Engineer: This site mixes acidic, neutral polar and greasy side chains across helices and a loop, so a binder has to satisfy polar groups while covering hydrocarbon. The target is a redoxin domain-containing protein from Hyphomicrobiales: MAPDQRHDVHANAEQQAGDHRGKRGASLTAFAGKPVVVSLWASGCPSCRREMPMMAEAAAAPKDVTYLFVDQGERRAAIEAYLASQNLMLPNLLLDSRQDVARHYAMPGLPGTLSIGADGKLRSTHVGEISREALAAAISRLVAE

The starting antibody Fv is: VH: EVQLVESGGGLIQPGGSLRLSCVVSGFSVQAYRMSWIRQAPGKGLEWVSVILSRRRIEYADSVKGRFTISRDSSQNTLYLQMNSLRAEDTAVYYCARGNFKIDAWGQGTLVTVSS VL: DIQMTQSPSPLSASVGDRVTITCQASQDISKNLNWYQQKPGKAPKLLIHDASTLQAGVPSRFSGSGSGTDFTFTISSLQPEDIATYYCQQAYTVHVTFGGGTKVEIK

Folding the sequences together gives this model.
């Protein structure tokens, strides 16, 4: 069921307006060359909210992995209200208002975590809330290949 | 346990420079919005600066162009570089977590600008 | 910037009294208002956010209300440990601003 035949996946995500002046759409190909962890989340999702502080801390640590936080189906205002309420900063915050990324990878719900190799190909998915241990294991597998 | 510890305050003449440091523990300085808030002796609280996101930094008009907020993730430290100091900059400077909702504060470090 | 006007300042009251502090914003800020307590010689502490939501661990004698431009902070029964200066803070714009503070003293 998972799409796996292409080097690359395109998303209609956009940089958060308050984060960068030259806002533009971003392709997942812009992050090729390093393994990528994609967090599919929404601020209206309780289990997403529970994992988000742990994910933000993981993304703040120096690693050979790029983290993308791809918000599913929400407007900028809802995302900003949530991040402000938690005082969180996320790297590579992208908007996927049409939920194209979740649909492309056939993710059944939120939250979701995608592990993508440096070649841009999907390696694994985690459906539902991810533990610190499960995330660390996914990162180790990505780095070891 | 969340902790914020400021240092670098002291006595300086007008026109001088100081750099304040704030070492944080219990969280990553890179994962949270971080602010400086000041309080002149016997006066109220005044917001000074914030890092809102990786690329958005804001300053109060009274310090813009003279003060620079920055951080070093390897040392888990927030900084405030203060240049061209004036007597009205005399205050206790607090390192704080957040912006709209300030949910953690350091103990403060006193900066006195006097000739 | 949004001006925040706090009253009264100062305020003297007896132990057990109901204490009320008001805060007025220069424009409509909806419920984007926080209250802080600062005890002498200490850093401020967040008590109430979003006008009426208590932070965890804050005693139930503290409460807040209001929306728009007019906000109220109440201590239902003043205790000796409540001697402090109380600040309101608008959370509507990035350039957050504080009220002038209300020093609460035991009479």
């Amino acid at each position: 069921m998972a799409p796996d035949q292409r080097h690359d996946v395109h998303a209609n995500a956009e940089q958060q307006a308050g984060d960068h002046r030259g806002k533009r759409g971003a392709s997942l190909t812009a992050f090729a060359g390093k393994p990528v962890v994609v967090s599919l989340w929404a601020s209206g999702c309780p289990s997403c909210r529970r994992e988000m502080p742990m994910m933000a801390e993981a993304a703040a640590a120096p690693k050979d992995v790029t983290y993308l936080f791809v918000d599913q189906g929400e407007r900028r205002a809802a995302i900003e209200a949530y991040l402000a309420s938690q005082n969180l900063m996320l790297p590579n915050l992208l908007l996927d208002s049409r939920q194209d990324v979740a649909r492309h990878y056939a993710m059944p719900g939120l939250p979701g975590t995608l592990s993508i190799g440096a070649d841009g190909k999907l390696r694994s998915t985690h459906v539902g809330e991810i533990s610190r241990e499960a995330l660390a294991a996914a990162i180790s597998r990505l780095v070891a290949e | 346990e969340v902790q914020l510890v400021e240092s670098g305050g002291g006595l300086i003449q007008p026109g001088g420079s100081l750099r304040l440091s704030c070492v944080v523990s219990g969280f990553s300085v890179q994962a949270y919005r971080m602010s400086w808030i000041r309080q002149a002796p016997g006066k109220g609280l005044e917001w000074v600066s914030v890092i809102l996101s990786r690329r958005r930094i804001e300053y109060a008009d009274s310090v813009k162009g003279r003060f620079t907020i920055s951080r070093d993730s390897s040392q888990n430290t927030l900084y405030l570089q203060m240049n061209s100091l004036r007597a009205e900059d005399t205050a206790v400077y607090y390192c704080a977590r957040g912006n709209f909702k300030i949910d953690a504060w350091g103990q403060g470090t006193l900066v006195t600008v006097s000739s | 910037d949004i001006q925040m006007t706090q009253s009264p300042s100062p305020l003297s009251a007896s132990v057990g009294d109901r204490v009320t502090i008001t805060c007025q914003a220069s424009q409509d800020i909806s419920k984007n208002l926080n209250w802080y307590q600062q005890k002498p010689g200490k850093a401020p502490k967040l008590l109430i956010h979003d006008a009426s939501t208590l932070q965890a661990g804050v005693p139930s004698r503290f409460s807040g209300s209001g929306s728009g431009t007019d906000f109220t902070f109440t201590i239902s029964s003043l205790q000796p440990e409540d001697i402090a200066t109380y600040y309101c803070q608008q959370a509507y714009t990035v350039h957050v601003t504080f009220g002038g503070g209300t020093k609460v003293e035991i009479k």

Analyst: Every effect here rests on how a structure prediction model rates the interface, so structures and outcomes are computed, not measured. H: and L: mark the heavy and light chains, each numbered sequentially; unprefixed residues are the target's. The heavy chain starts out gripping the loop around Asn87 and Met89 and the helical Glu57.

Engineer: What does H:Phe27Arg + H:Arg33Asn + H:Leu52Met + H:Arg55Tyr do?

Analyst: The predicted effect is strongly negative, and no reliable pose remains. H:Arg33 in CDR-H1 normally lies against Ala84, Asn87 and Met89. Asparagine may be too short for that, though the other mutations could share the blame.

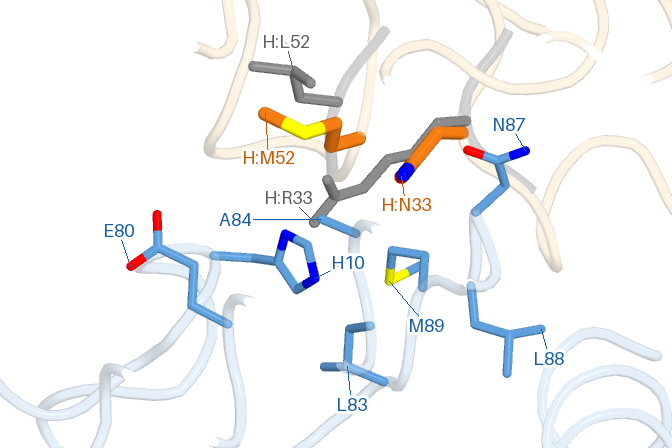
H:Arg33Asn and H:Leu52Met near Ala84, Asn87 and Met89, with old side chains gray, new ones orange and target residues blue. Each close-up shows one of several predicted models, with close polar atoms joined by dashes; the description keeps to bonds found in a majority of the models.

Engineer: And H:Leu52His alone?

Analyst: It is predicted to be highly deleterious, leaving the placement uncertain. This CDR-H2 leucine only grazes Met89, so contacts explain little. A polar ring may fit poorly beside methionine or disturb the antibody loop.

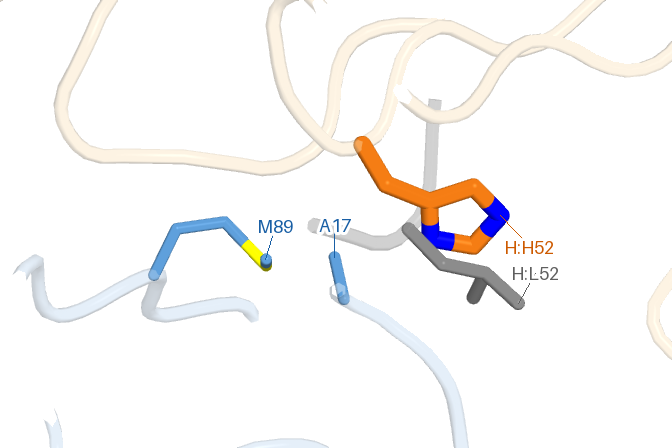
H:Leu52His with Ala17 and Met89.

Engineer: How about H:Leu52Glu + H:Arg55Ile + H:Gly98Glu + H:Lys101Ser?

Analyst: That mutant is predicted to bind far worse, without a dependable pose. It removes the CDR-H3 lysine that hydrogen-bonds to the Ser85 backbone and adds charges at positions bordering Met89 and Asn87. Any of these could hurt.

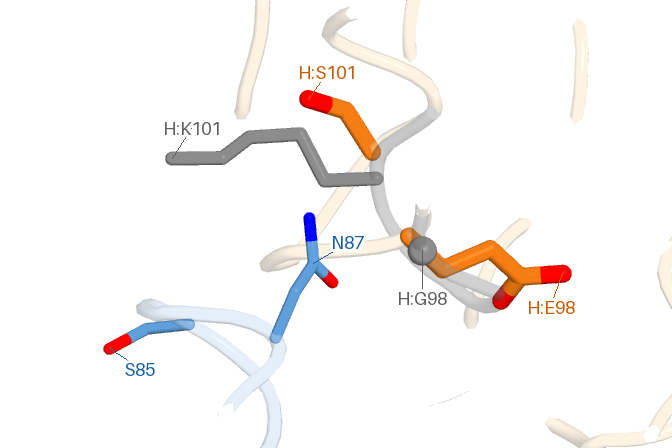
H:Lys101Ser and H:Gly98Glu with Ser85 and Asn87.

Engineer: What of H:Ile51Leu + H:Ser53Phe + H:Gly98Ser + H:Asp103Glu?

Analyst: These are predicted to destabilize the complex severely, and its geometry becomes unclear. Lengthening H:Asp103 could spoil its hydrogen bond to Asn87, while phenylalanine could crowd Met89.

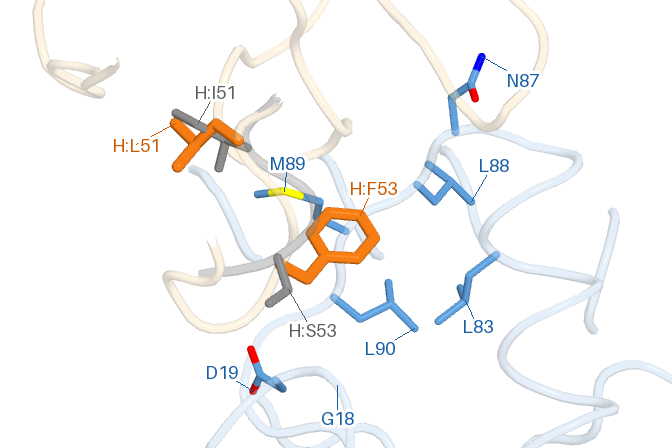
H:Ser53Phe and H:Ile51Leu near Leu88, Met89 and Leu90.

Engineer: What happens with H:Phe27His, in CDR-H1?

Analyst: The predicted effect is positive, and this becomes the parent. Either ring merely brushes Glu57, but H:Ile51 now packs against Met89. The benefit may therefore be indirect.

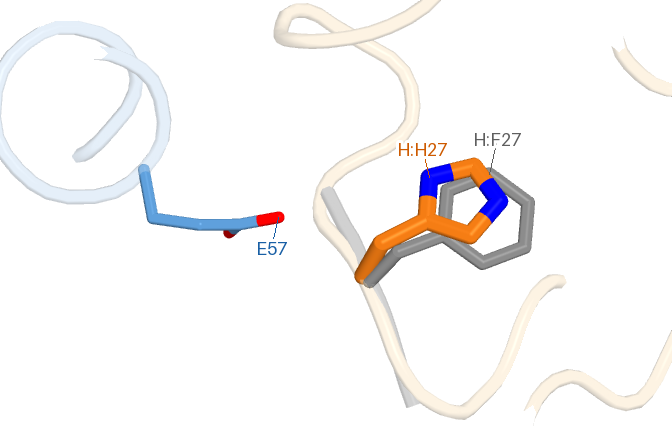
H:Phe27His beside Glu57.

Engineer: And H:Ser28Thr + H:Arg55Gly + L:Asn32Lys + L:Ala91Thr?

Analyst: Predicted binding is much worse, with no trustworthy pose. In the parent, the H:Ser28 backbone bonds to Glu57 and H:Arg55 rests on Gln15, while neither light-chain position makes steady contact. The cause cannot be singled out.

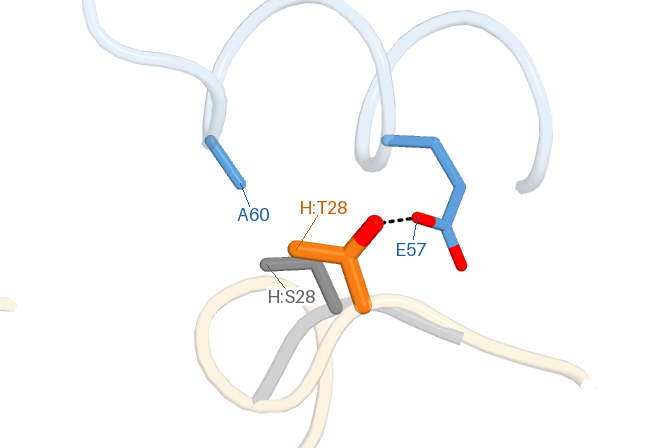
H:Ser28Thr with Glu57 and Ala60.

Engineer: What about H:Ser28Gly?

Analyst: It is predicted to be deleterious. The backbone bond to Glu57 gives way to a faint touch on Ala60, and the pose shifts. H:His27 and H:Tyr32 engage Glu57 instead, but H:Ala31 leaves Ala56 and H:Arg33 loses the salt bridge it makes to Glu80 in the parent. Glycine's flexibility may permit that slip in this setting.

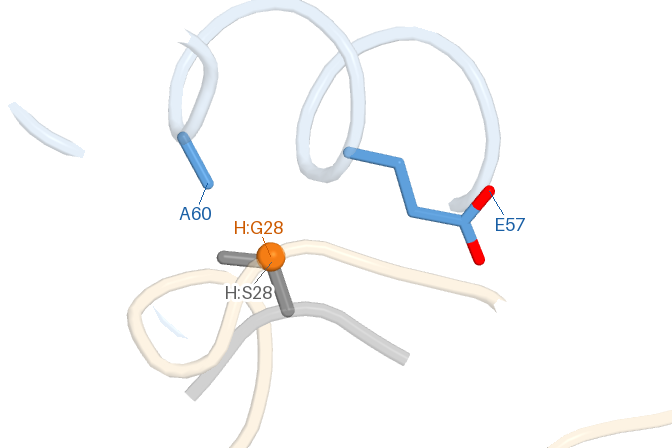
H:Ser28Gly with Glu57 and Ala60.

Engineer: How does H:Arg33Trp + H:Ser53Leu + H:Arg54Gly + H:Asp103Ser fare?

Analyst: The predicted effect is heavily negative, and the docking is unresolved. Tryptophan cannot form a salt bridge with Glu80, and glycine has no side chain to lay on Pro91. The residues contacting Gln16 and Asn87 from H:53 and H:103 change too.

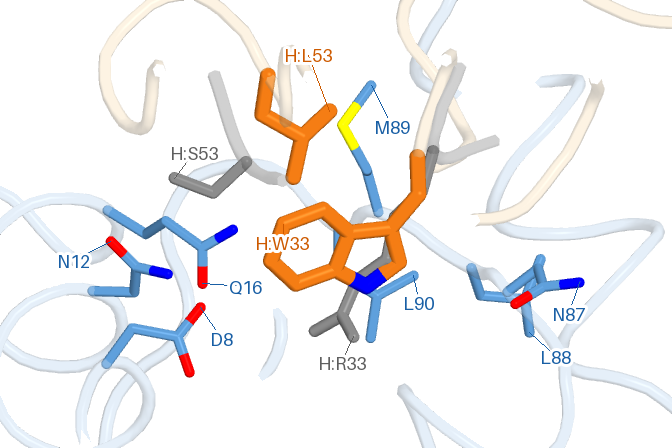
H:Arg33Trp and H:Ser53Leu near Gln16, Asn87 and Met89.

Engineer: And H:Tyr32Trp + H:Leu52Ile + H:Gly98Val + H:Asn99Leu?

Analyst: This combination is predicted to bind much worse and finds no convincing pose. H:Tyr32 packs against Asn87 and Leu88, and H:Gly98 and H:Asn99 skirt Asn87. Greasy bulk beside that amide is a plausible, unproven cause.

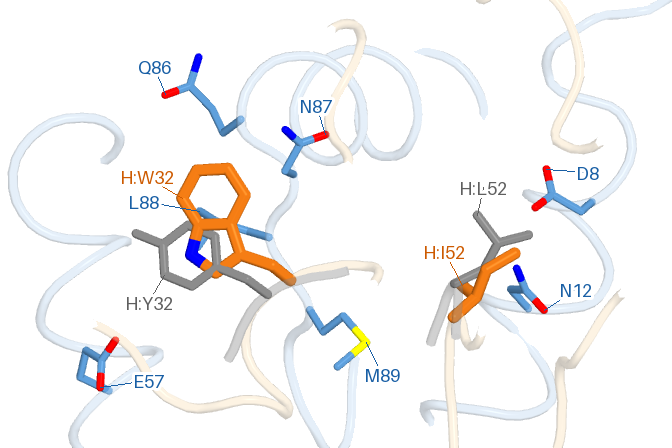
H:Tyr32Trp and H:Leu52Ile near Glu57, Asn87, Leu88 and Met89.

Engineer: What comes of H:Arg33Gln + H:Arg54Phe + H:Arg97Gly + H:Gly98Gln?

Analyst: It is predicted to destabilize the complex greatly, leaving no clear arrangement. Glutamine lacks the charge H:Arg33 offers Glu80, and the other mutations alter residues facing Pro91 and Asn87.

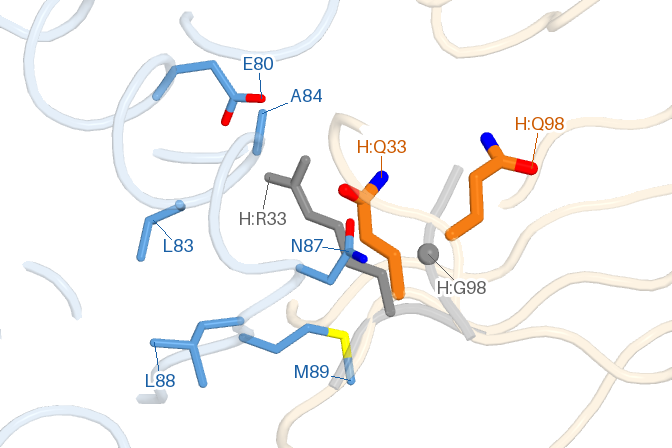
H:Arg33Gln and H:Gly98Gln near Glu80, Leu83 and Asn87.

Engineer: How about H:His27Phe + H:Gln30Gly + H:Tyr32Trp + H:Arg55Thr?

Analyst: Together they are predicted to be beneficial, giving a new parent. H:Trp32 keeps the packing on Asn87 and Leu88 and adds a hydrogen bond to Glu57, as suits an indole NH. H:Ser28 gains a bond to Glu57 and the H:Asn99 backbone one to Asn87. H:Thr55 lets go of Gln15, H:Arg33 of Glu80 and Met89, and H:Lys101 of Ser85. Positions H:27 and H:30 stay marginal. No mutation can claim the gain alone, but tryptophan evidently can fit.

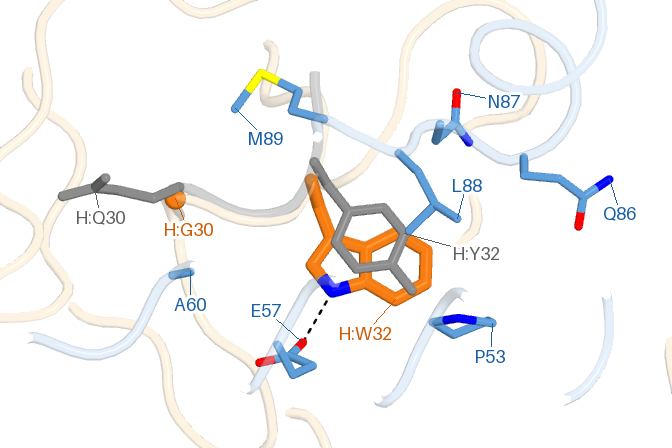
H:Tyr32Trp and H:Gln30Gly near Glu57, Ala60, Asn87 and Leu88.

Engineer: What does H:Ile51Asp do?

Analyst: The predicted effect is negative. Isoleucine packs against Met89, whereas aspartate hardly reaches it, and H:Arg54 leaves Pro91. New contacts from H:Arg33 to the Leu88 backbone and framework H:Arg71 to Met89 do not compensate. A carboxylate is probably a poor partner for methionine.

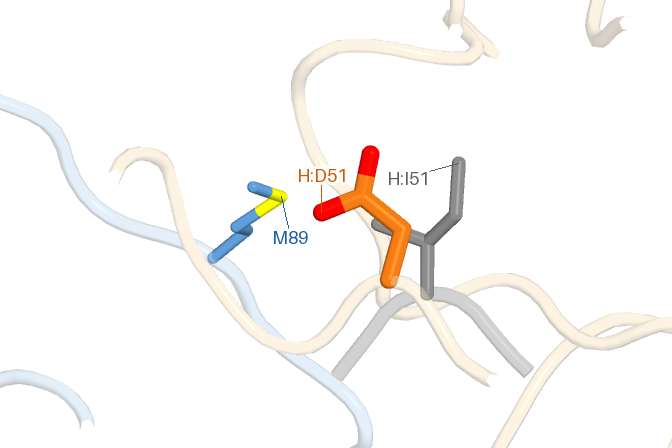
H:Ile51Asp beside Met89.

Engineer: And H:Gly30Met?

Analyst: That is predicted to be neutral, so the parent stays. Both residues just skim Ala60 and Met89, although H:Ser28 drops a bond to Glu57. The longer side chain apparently finds little to grip.

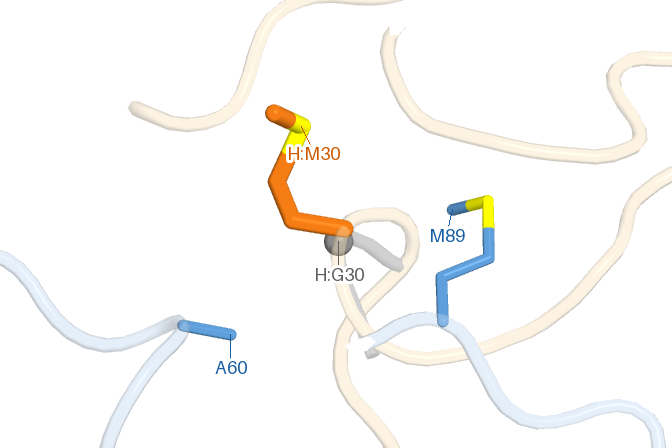
H:Gly30Met with Ala60 and Met89.

Engineer: What about H:Phe27Lys + H:Arg33Asn + H:Ile51Val + H:Ser53Arg?

Analyst: The mutant is predicted to bind far worse, with its position in doubt. It shortens both H:Arg33, which covers Ala84 and Asn87, and H:Ile51, which covers Met89. Lost packing may contribute, as may the new charges.

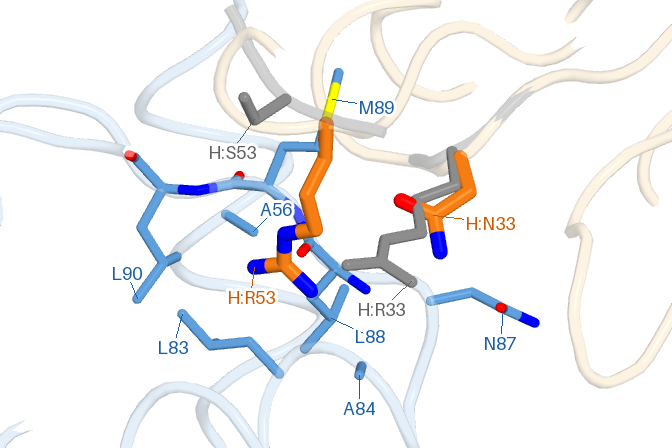
H:Arg33Asn and H:Ser53Arg near Ala84, Asn87 and Met89.

Engineer: And H:Ser28Gly + H:Leu52Ile + H:Asn99His + H:Phe100Leu?

Analyst: This set is predicted to stabilize the complex and becomes the parent. H:Gly28 loses serine's side-chain bond but here keeps the backbone bond to Glu57, so its effect seems context-dependent. H:His99 retains the backbone bond to Asn87, H:Ile52 grazes Leu88 and Met89, and H:Leu100 touches Ala84 more lightly than phenylalanine. Hydrogen bonds form from H:Arg33 to the Leu88 backbone, H:Lys101 to the Ser85 backbone and H:Asp103 to Asn87. The gain may come from better overall seating.

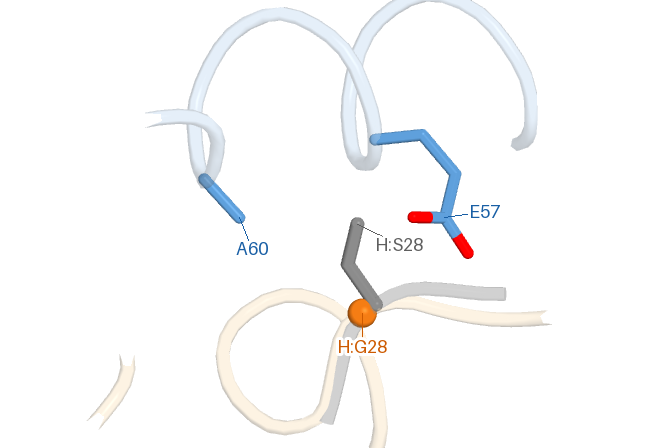
H:Ser28Gly with Glu57 and Ala60.

Engineer: How does H:Trp32Ser + H:Arg33Val + H:Ser53Leu + H:His99Gln do?

Analyst: It is predicted to be very deleterious, and no credible pose emerges. Serine and valine are likely too small to replace H:Trp32, spanning Glu57 to Leu88, and H:Arg33, which bridges to Glu80 again in this parent.

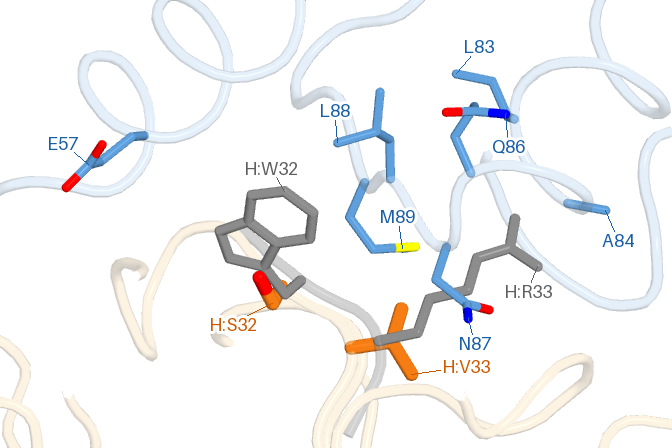
H:Arg33Val and H:Trp32Ser near Glu57, Asn87 and Leu88.

Engineer: And H:Gly28Ser + H:Arg33His + H:Arg54Tyr + H:Gly98Pro?

Analyst: The predicted effect is sharply negative, with the pose undetermined. Histidine lacks arginine's reach toward Glu80, proline may strain CDR-H3 beside Asn87, and the residue on Pro91 changes. Their shares are unknown.

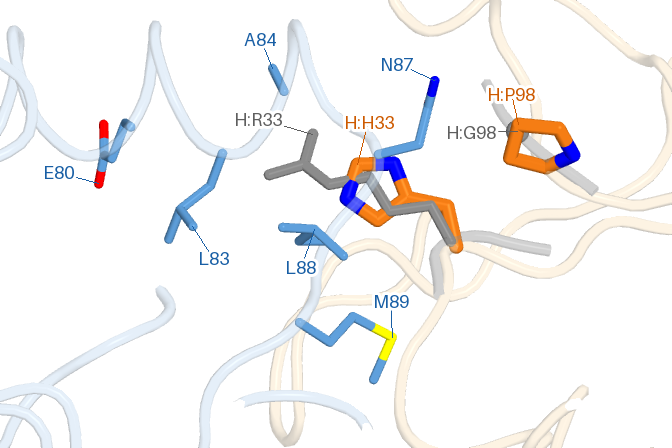
H:Arg33His and H:Gly98Pro near Glu80, Asn87 and Leu88.

Engineer: Which design comes out best?

Analyst: The one carrying H:Ser28Gly + H:Gln30Gly + H:Tyr32Trp + H:Leu52Ile + H:Arg55Thr + H:Asn99His + H:Phe100Leu relative to the start. It is predicted to bind far better, with a confidently modelled interface: VH: EVQLVESGGGLIQPGGSLRLSCVVSGFGVGAWRMSWIRQAPGKGLEWVSVIISRTRIEYADSVKGRFTISRDSSQNTLYLQMNSLRAEDTAVYYCARGHLKIDAWGQGTLVTVSS VL: DIQMTQSPSPLSASVGDRVTITCQASQDISKNLNWYQQKPGKAPKLLIHDASTLQAGVPSRFSGSGSGTDFTFTISSLQPEDIATYYCQQAYTVHVTFGGGTKVEIK

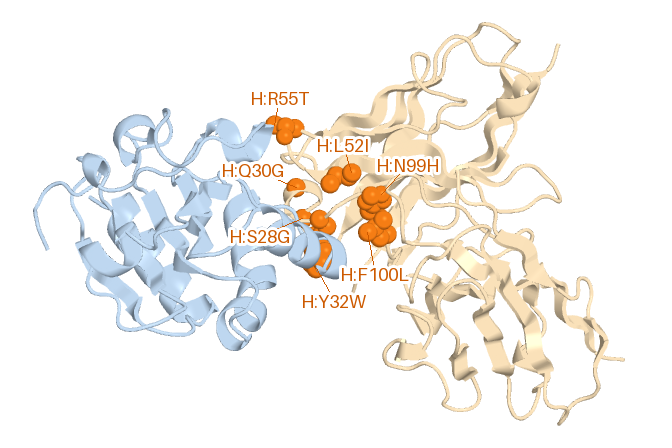
The whole final complex, target pale blue and binder pale orange, with side chains that differ from the start as orange spheres.

Engineer: So what does this target want from a binder?

Analyst: The predictions favor hydrogen bonds around Asn87, from the H:Asp103 side chain and the backbones of H:Arg33, H:His99 and H:Lys101, with the lysine also reaching Ser85. Glu57 takes donors from H:Trp32 and the H:28 backbone, while little H:Ala31 packs on Ala56 and pairs backbones with Met89.

They also favor a large aromatic at H:32 over Leu88, a long cation at H:33 running along Leu83 and Ala84 toward Glu80, aliphatic residues at H:51 and H:52 beside Met89, and H:Arg54 on Pro91. H:30 is more forgiving.

They argue against aspartate at H:51 and histidine at H:52. Every mutant replacing H:Arg33, H:Ser53, H:Arg54 or H:Gly98 is predicted to bind far worse, but always alongside other mutations, so keeping those residues is a cautious inference.